# A helical minibinder and the surface beneath it

We began with a 68-residue minibinder that laid two of its helices against its target, a metagenomic aldehyde ferredoxin oxidoreductase C-terminal domain-containing protein.

The target: MGYINIEQLIEAAPDVISRGTLGDIKTSFGLAKHWAENCVLGKMVDSLLFVGQGIDDVVDEMAYAFKKGKIESEDYDAYISKLEEFQWGTVPRMVKDILPERCSCKLRKEE

The starting binder: SEVAKLFDEIYEKFPEARDEITALIILYYQMIAMARRNKKNAKELAKKVDELFVEILKKLLKKLEEQQ

The two are predicted to dock like this:
């Protein structure tokens, strides 16, 4: 099932990326998960957009570090690839896995 | 936001549309992420994505209400 998880994404991050920016992604992803589990879709959607913003901020930090010669192209490409996997794989998978299950539990109770 | 409110309303009122709403949330997230990649036009593109999803969700809501 193999998408990178948030802990792996943070642990793999090059030293040039600030801890605050990584923390913002972790916090927003956790909030999106929390709101999905509680069926509060508006807050889940808002939190998902903050995850996306945090990823863009990391990409900007990576680009700056690369321009300054503080990270090699191989390490830059490898981490960008992990960010893409998280953004397009992990985040949608979390939503898809949680929302149908929560809805099913709610419907079963009412029957 | 109006998009978020529409997602909530349809999800709450119409359990039969949950899979569709889940797919639309994922698509919305992806389209906003893609809009942000175009740094120069990010705000304009995000606004157009919001307008598109408001239109889609309002039409879906109306269709679901007519099926009751």

Every structure and outcome here reflects a computational prediction of the interface, not a laboratory measurement.

The binder's first helix rested on target Leu41, Gly42 and Val45. Its second ran along a hydrophobic stretch, setting Tyr29 among target Leu48, Gln87, Val91 and Pro92, then passed target Trp88. Beyond that, binder Arg36, Arg37 and Lys39 met an acidic edge. Each step changed the best binder so far, which we'll call the parent.

## The flanks of the site

We started with Ala4→Gly/Ala33→Asn, and relative to the parent, predicted binding deteriorated sharply. The alanines had rested on target Gly42 and Trp88, respectively. The variant could not be placed reliably, so it offered no contacts to explain the loss.

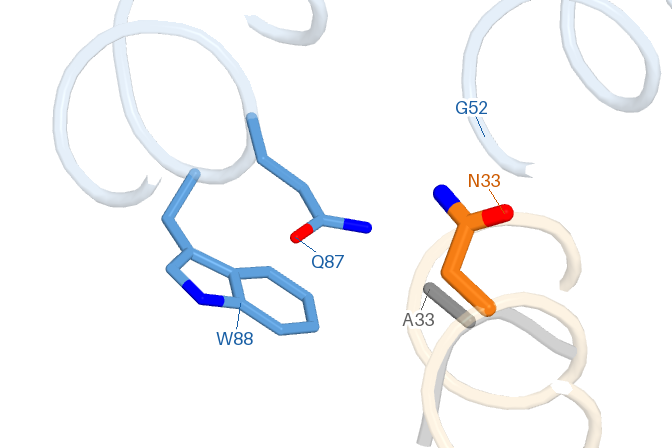
Ala33→Asn overlaid on the parent's pose, with the old side chain gray, the new one orange, and target Gly52, Gln87 and Trp88 blue. In every panel, a dashed line is a polar contact in that particular model; the discussion ignores those that don't recur across predictions.

Glu12→Gln/Leu27→Glu was expected to improve binding, and became the parent. Neither position had made steady contact, but the neutral amide of Gln12 now hydrogen-bonded to the backbone of target Cys39, and binder Thr22 gained packing on target Val95 and Pro100. Glu27 stayed off the interface, though an indirect contribution remained possible.

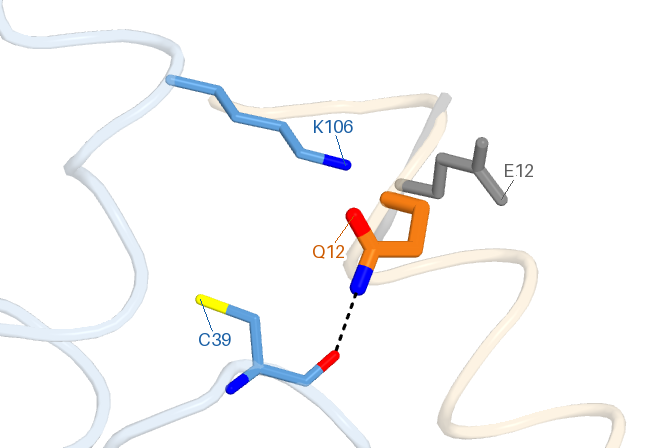
Glu12→Gln beside target Cys39 and Lys106.

## The central helix and the Leu41 patch

For Asp19→Val/Tyr29→Phe, the prediction was a setback. Position 19 only grazed target Pro100 either way. Phenylalanine kept much of the ring's packing but, lacking the hydroxyl, lost the hydrogen bond to the target's Gln87 backbone, along with the Pro92 contact. That suggested the tyrosine's polar tip helped seat the ring.

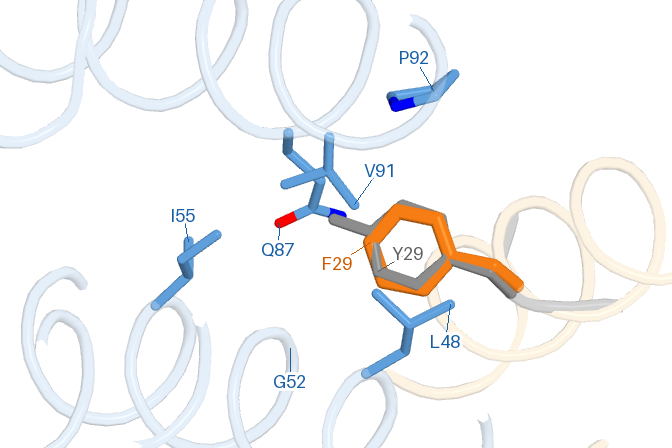
Tyr29→Phe among target Leu48, Gln87, Val91 and Pro92.

With Tyr28→Leu/Ala33→Leu/Arg37→Ala, modelled binding fell far below the parent's. Tyr28 had covered target Val45 and Leu49, Ala33 had touched target Trp88, and Arg37 had engaged target Glu84, Gln87 and Trp88. No dependable pose emerged, so we couldn't separate the lost ring, the added bulk and the missing charge.

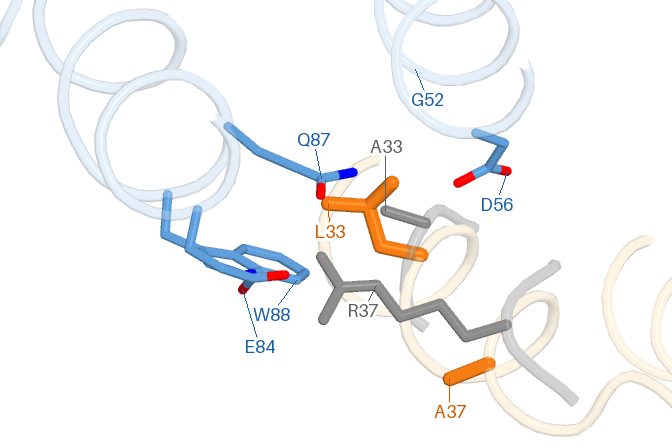
Ala33→Leu/Arg37→Ala overlaid on the parent's pose, near target Glu84, Gln87 and Trp88.

Asp8→Thr/Ile32→Leu was expected to weaken binding. Leucine touched target Leu49 as isoleucine had. Threonine, however, gave up the aspartate's packing and backbone hydrogen bond at target Leu41, bonding to neighbouring Gly42 instead. Binder Gln12 also lost its bond to target Cys39, so the first helix may have been less well seated.

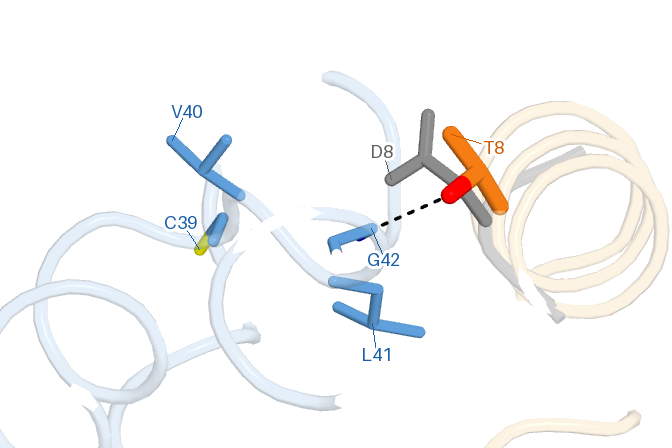
Asp8→Thr beside target Cys39, Val40, Leu41 and Gly42.

The computed verdict on Ala4→Gly/Tyr11→Phe/Phe53→Leu was an improvement, and all three substitutions went forward. Glycine gave up most of the alanine's contact with target Gly42 and Val45. Phe11 still packed against target Leu41, Leu99 and Cys103, without the tyrosine's backbone hydrogen bond, and position 53 stayed off the interface. Meanwhile binder Phe7 gained target Leu41 and Val45, and binder Asp8 bonded to the backbone of target Gly42. Perhaps trimming side chains let the first helix settle closer.

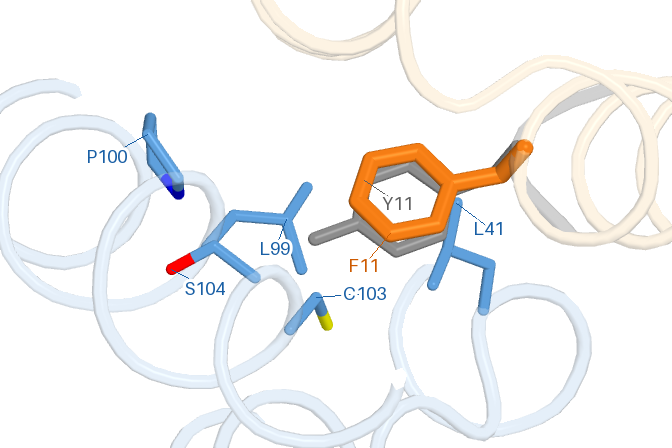
Tyr11→Phe among target Leu41, Leu99 and Cys103.

## The hydrophobic stretch and its borders

After Pro15→Glu/Tyr28→Trp/Tyr29→Leu, predicted binding was much poorer than the new parent's. Position 15 made no steady contact either way, and Trp28 kept the tyrosine's partners, target Val45 and Leu49. The clearest change was at Leu29, which retained only target Leu48, presumably being too short to span across to Gln87, Val91 and Pro92.

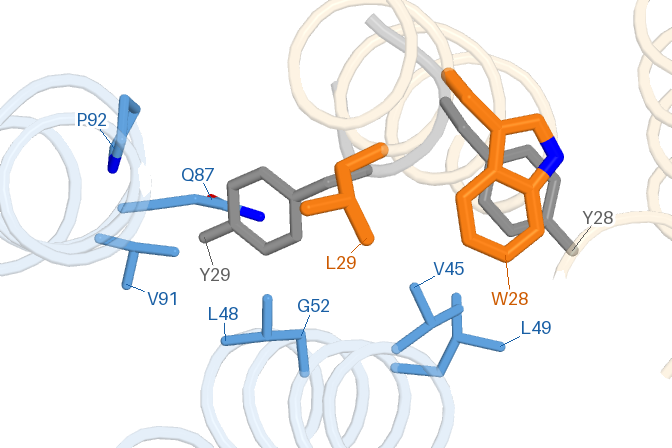
Tyr28→Trp/Tyr29→Leu with target Val45, Leu48, Leu49 and Gln87.

Asp8→Glu/Thr22→Ile/Arg36→Tyr was expected to leave binding about as it was, so the parent stayed. Glu8 kept the hydrogen bond to target Gly42 but not to Leu41, and Ile22 traded target Val95 for Lys96. Tyr36 lost the arginine's bond to the backbone of target Leu49. A new salt bridge from binder Lys39 to target Asp56 may have offset the losses.

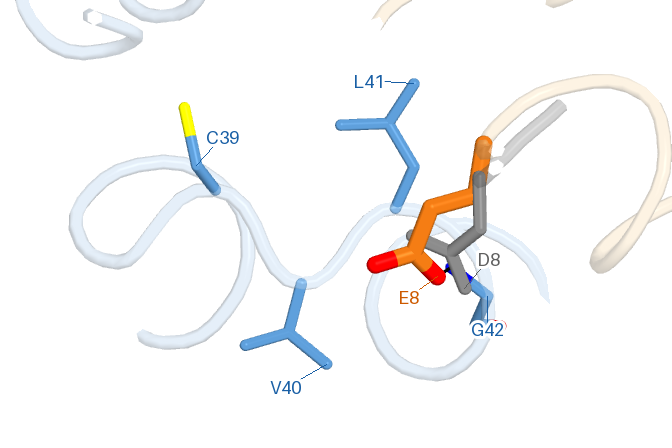
Asp8→Glu beside target Cys39, Val40, Leu41 and Gly42.

Tyr29→His/Met34→Trp amounted to a large predicted setback. Tyr29 had reached from target Leu48 to Pro92, and Met34 had leaned on target Trp88. A smaller, more polar ring might suit that hydrophobic pocket poorly, and tryptophan might crowd its neighbours, but without a trustworthy pose both remained guesses.

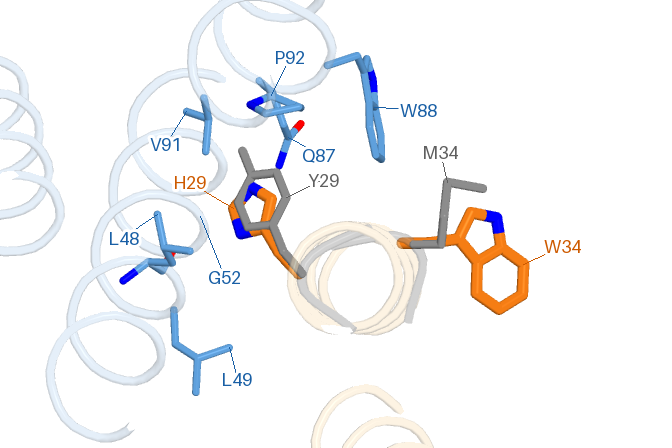
Tyr29→His/Met34→Trp with target Leu48, Gln87, Trp88 and Pro92.

With Thr22→Tyr/Ile26→Phe/Arg37→Tyr, computed binding deteriorated steeply. Tyr22 left target Val95 and Pro100 for Cys105 and Leu107, while Phe26 kept the isoleucine's partners. Tyr37 hydrogen-bonded to target Trp88 but lost the salt bridge to Glu84. Binder Phe7 and Phe11 also shed packing, suggesting that the added bulk disturbed the fit.

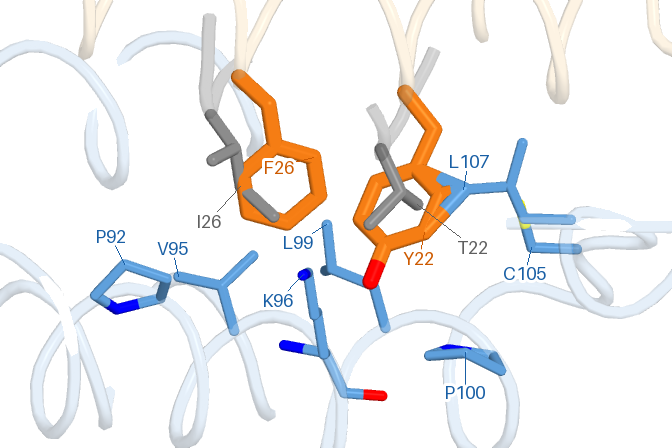
Thr22→Tyr/Ile26→Phe with target Pro92, Val95, Leu99, Cys105 and Leu107.

Phe11→Leu/Ile25→Met/Gln30→Asn was expected to weaken binding greatly. Leu11 no longer reached target Leu99, and Asn30 stayed on target Trp88. Met25 kept target Leu41, Met44 and Val45 and even added Leu48 and Leu99. The contacts hardly explained so large a drop, though flexible methionine may brace this surface less well than branched isoleucine.

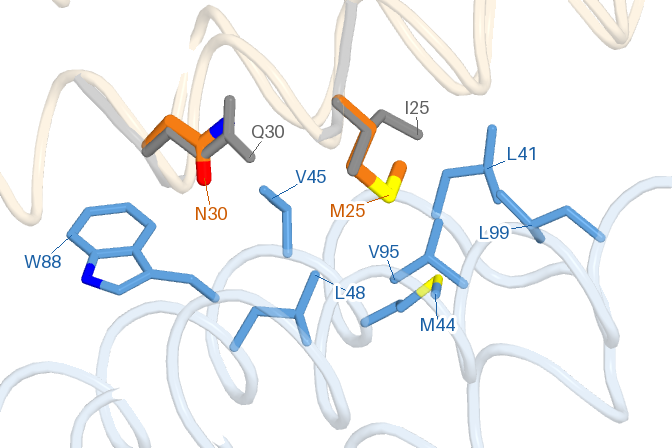
Ile25→Met/Gln30→Asn with target Leu41, Met44, Val45 and Trp88.

For Phe11→Leu/Ile25→Phe, the prediction was a major setback. Both original side chains had pressed on target Leu41, and the variant found no convincing placement. A ring may have been too bulky at position 25, but this step shared Leu11 with the previous one, so either position could have been responsible.

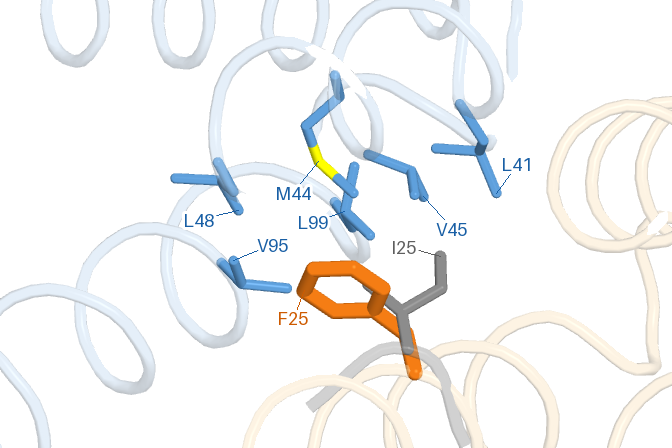
Ile25→Phe among target Leu41, Met44, Val45 and Leu48.

Following Pro15→Phe/Tyr29→Leu, modelled binding declined relative to the parent. Phe15 found a new contact on target Leu107. Leu29 lay against target Leu48 and Leu49, again missing Gln87, Val91 and Pro92. Extra packing at the rim apparently could not make up for losses at the centre and along the first helix.

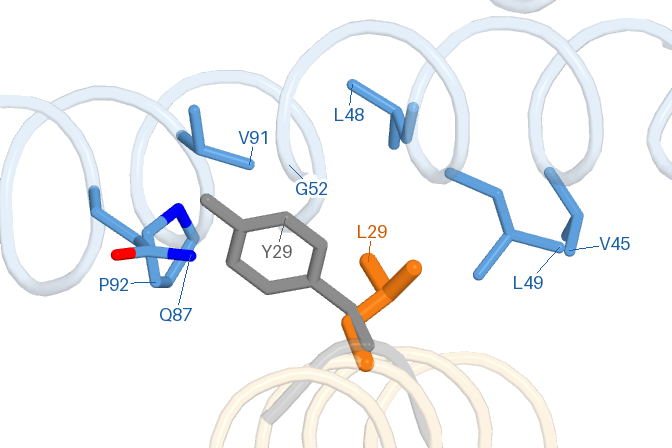
Tyr29→Leu with target Leu48, Leu49, Gln87, Val91 and Pro92.

## The acidic edge and the neighbouring helices

Arg37→Ile/Lys39→Gln was expected to weaken binding severely. The parent's salt bridges, Arg37 to target Glu84 and Lys39 to target Asp60, both disappeared, and the replacements merely brushed the surface. Binder Arg36 paired with target Asp56, but this acidic region seemed to favor more positive charge than remained.

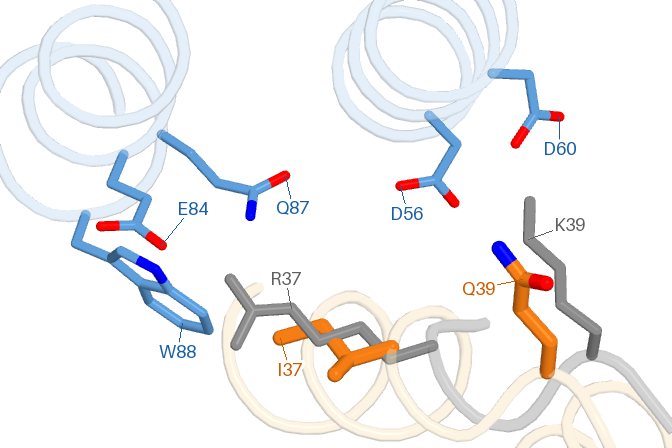
Arg37→Ile/Lys39→Gln with target Asp56, Asp60, Glu84 and Trp88.

Asp19→Glu/Tyr28→Leu came out as a large computed setback. Asp19 had scarcely reached target Pro100, whereas Tyr28 had covered target Val45 and Leu49. As with the earlier Leu28 variant, no reliable pose appeared. That pointed toward a need for the broad ring, although this substitution was never tested alone.

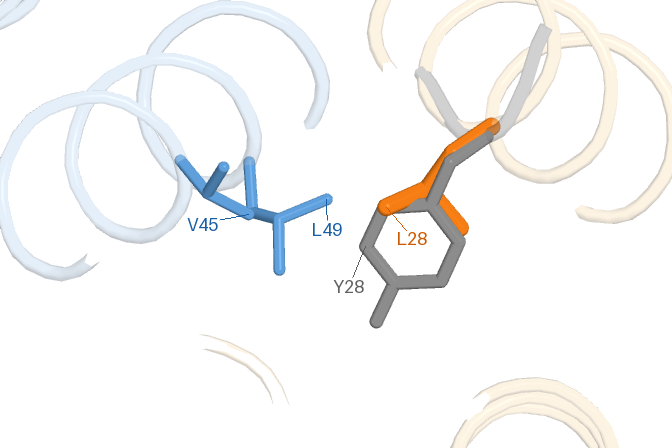
Tyr28→Leu beside target Val45 and Leu49.

With Lys5→Asp/Ala33→Asn/Ala46→Ile, predicted binding improved, giving us a new parent. Positions 5 and 46 had no steady contact before or after. Asn33 kept target Trp88 and, being longer than alanine, also reached Gln87. Binder Arg36 gained a backbone hydrogen bond to target Gly52 and a salt bridge to Asp56. Notice that the binder now carried Gly4 and Asn33, the pair that fared so poorly in the first step. Their effect evidently depended on the surrounding sequence.

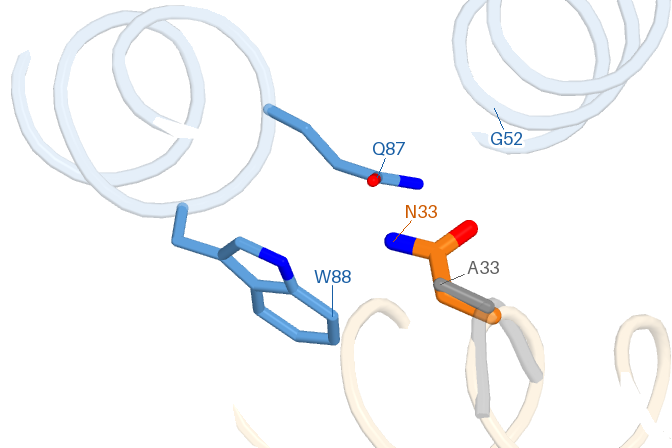
Ala33→Asn with target Gly52, Gln87 and Trp88.

Gly4→Val/Thr22→Ile/Tyr29→Ile was expected to weaken binding, and the parent stayed. Val4 gained packing on target Gly42 and Val45, but binder Phe7 lost target Leu41 and Val45, as though the helix had been propped away. Ile22 again traded target Val95 for Lys96. Ile29 touched only target Leu48 and Leu49, echoing leucine's shorter reach.

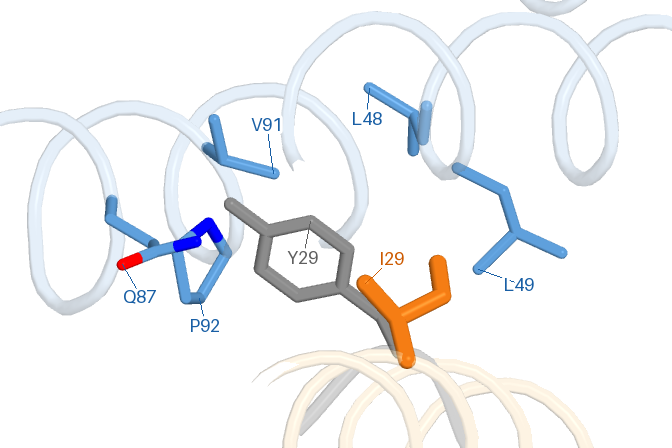
Tyr29→Ile with target Leu48, Leu49, Gln87, Val91 and Pro92.

## The whole interface

The best design combined Glu12→Gln/Leu27→Glu, Ala4→Gly/Tyr11→Phe/Phe53→Leu and Lys5→Asp/Ala33→Asn/Ala46→Ile. Its interface was modelled confidently, and it was predicted to bind far better than the start.

Its sequence: SEVGDLFDEIFQKFPEARDEITALIIEYYQMINMARRNKKNAKELIKKVDELLVEILKKLLKKLEEQQ

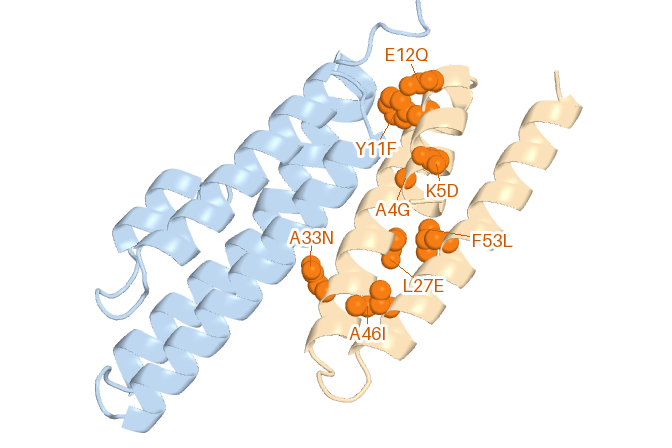
The final complex, with the target pale blue, the binder pale orange, and side chains that differ from the start as orange spheres.

So what did this target want? The predictions favored a closely fitted hydrophobic centre: binder Phe7, Phe11 and Ile25 around target Leu41, binder Thr22 and Ile26 along target Val95, and binder Tyr28 and Ile32 over target Leu49. At position 29 they favored tyrosine, whose ring spanned the pocket while its hydroxyl reached the target's Gln87 backbone. Every variant that replaced it fared worse, though always with other substitutions alongside.

Around that centre, they favored a carboxylate at binder position 8 for the target's Leu41 and Gly42 backbone, and binder Gln30, Asn33 and Met34 against target Trp88. Facing the acidic edge, they favored long, positively charged side chains, with a stronger case for Arg37 and Lys39 than for Arg36.

The changes to avoid, on these predictions, were aliphatic replacements for the binder's rings at 11, 28 and 29, combinations that put large aromatics at 22, 25 or 26, and removal of the charge at 37 and 39.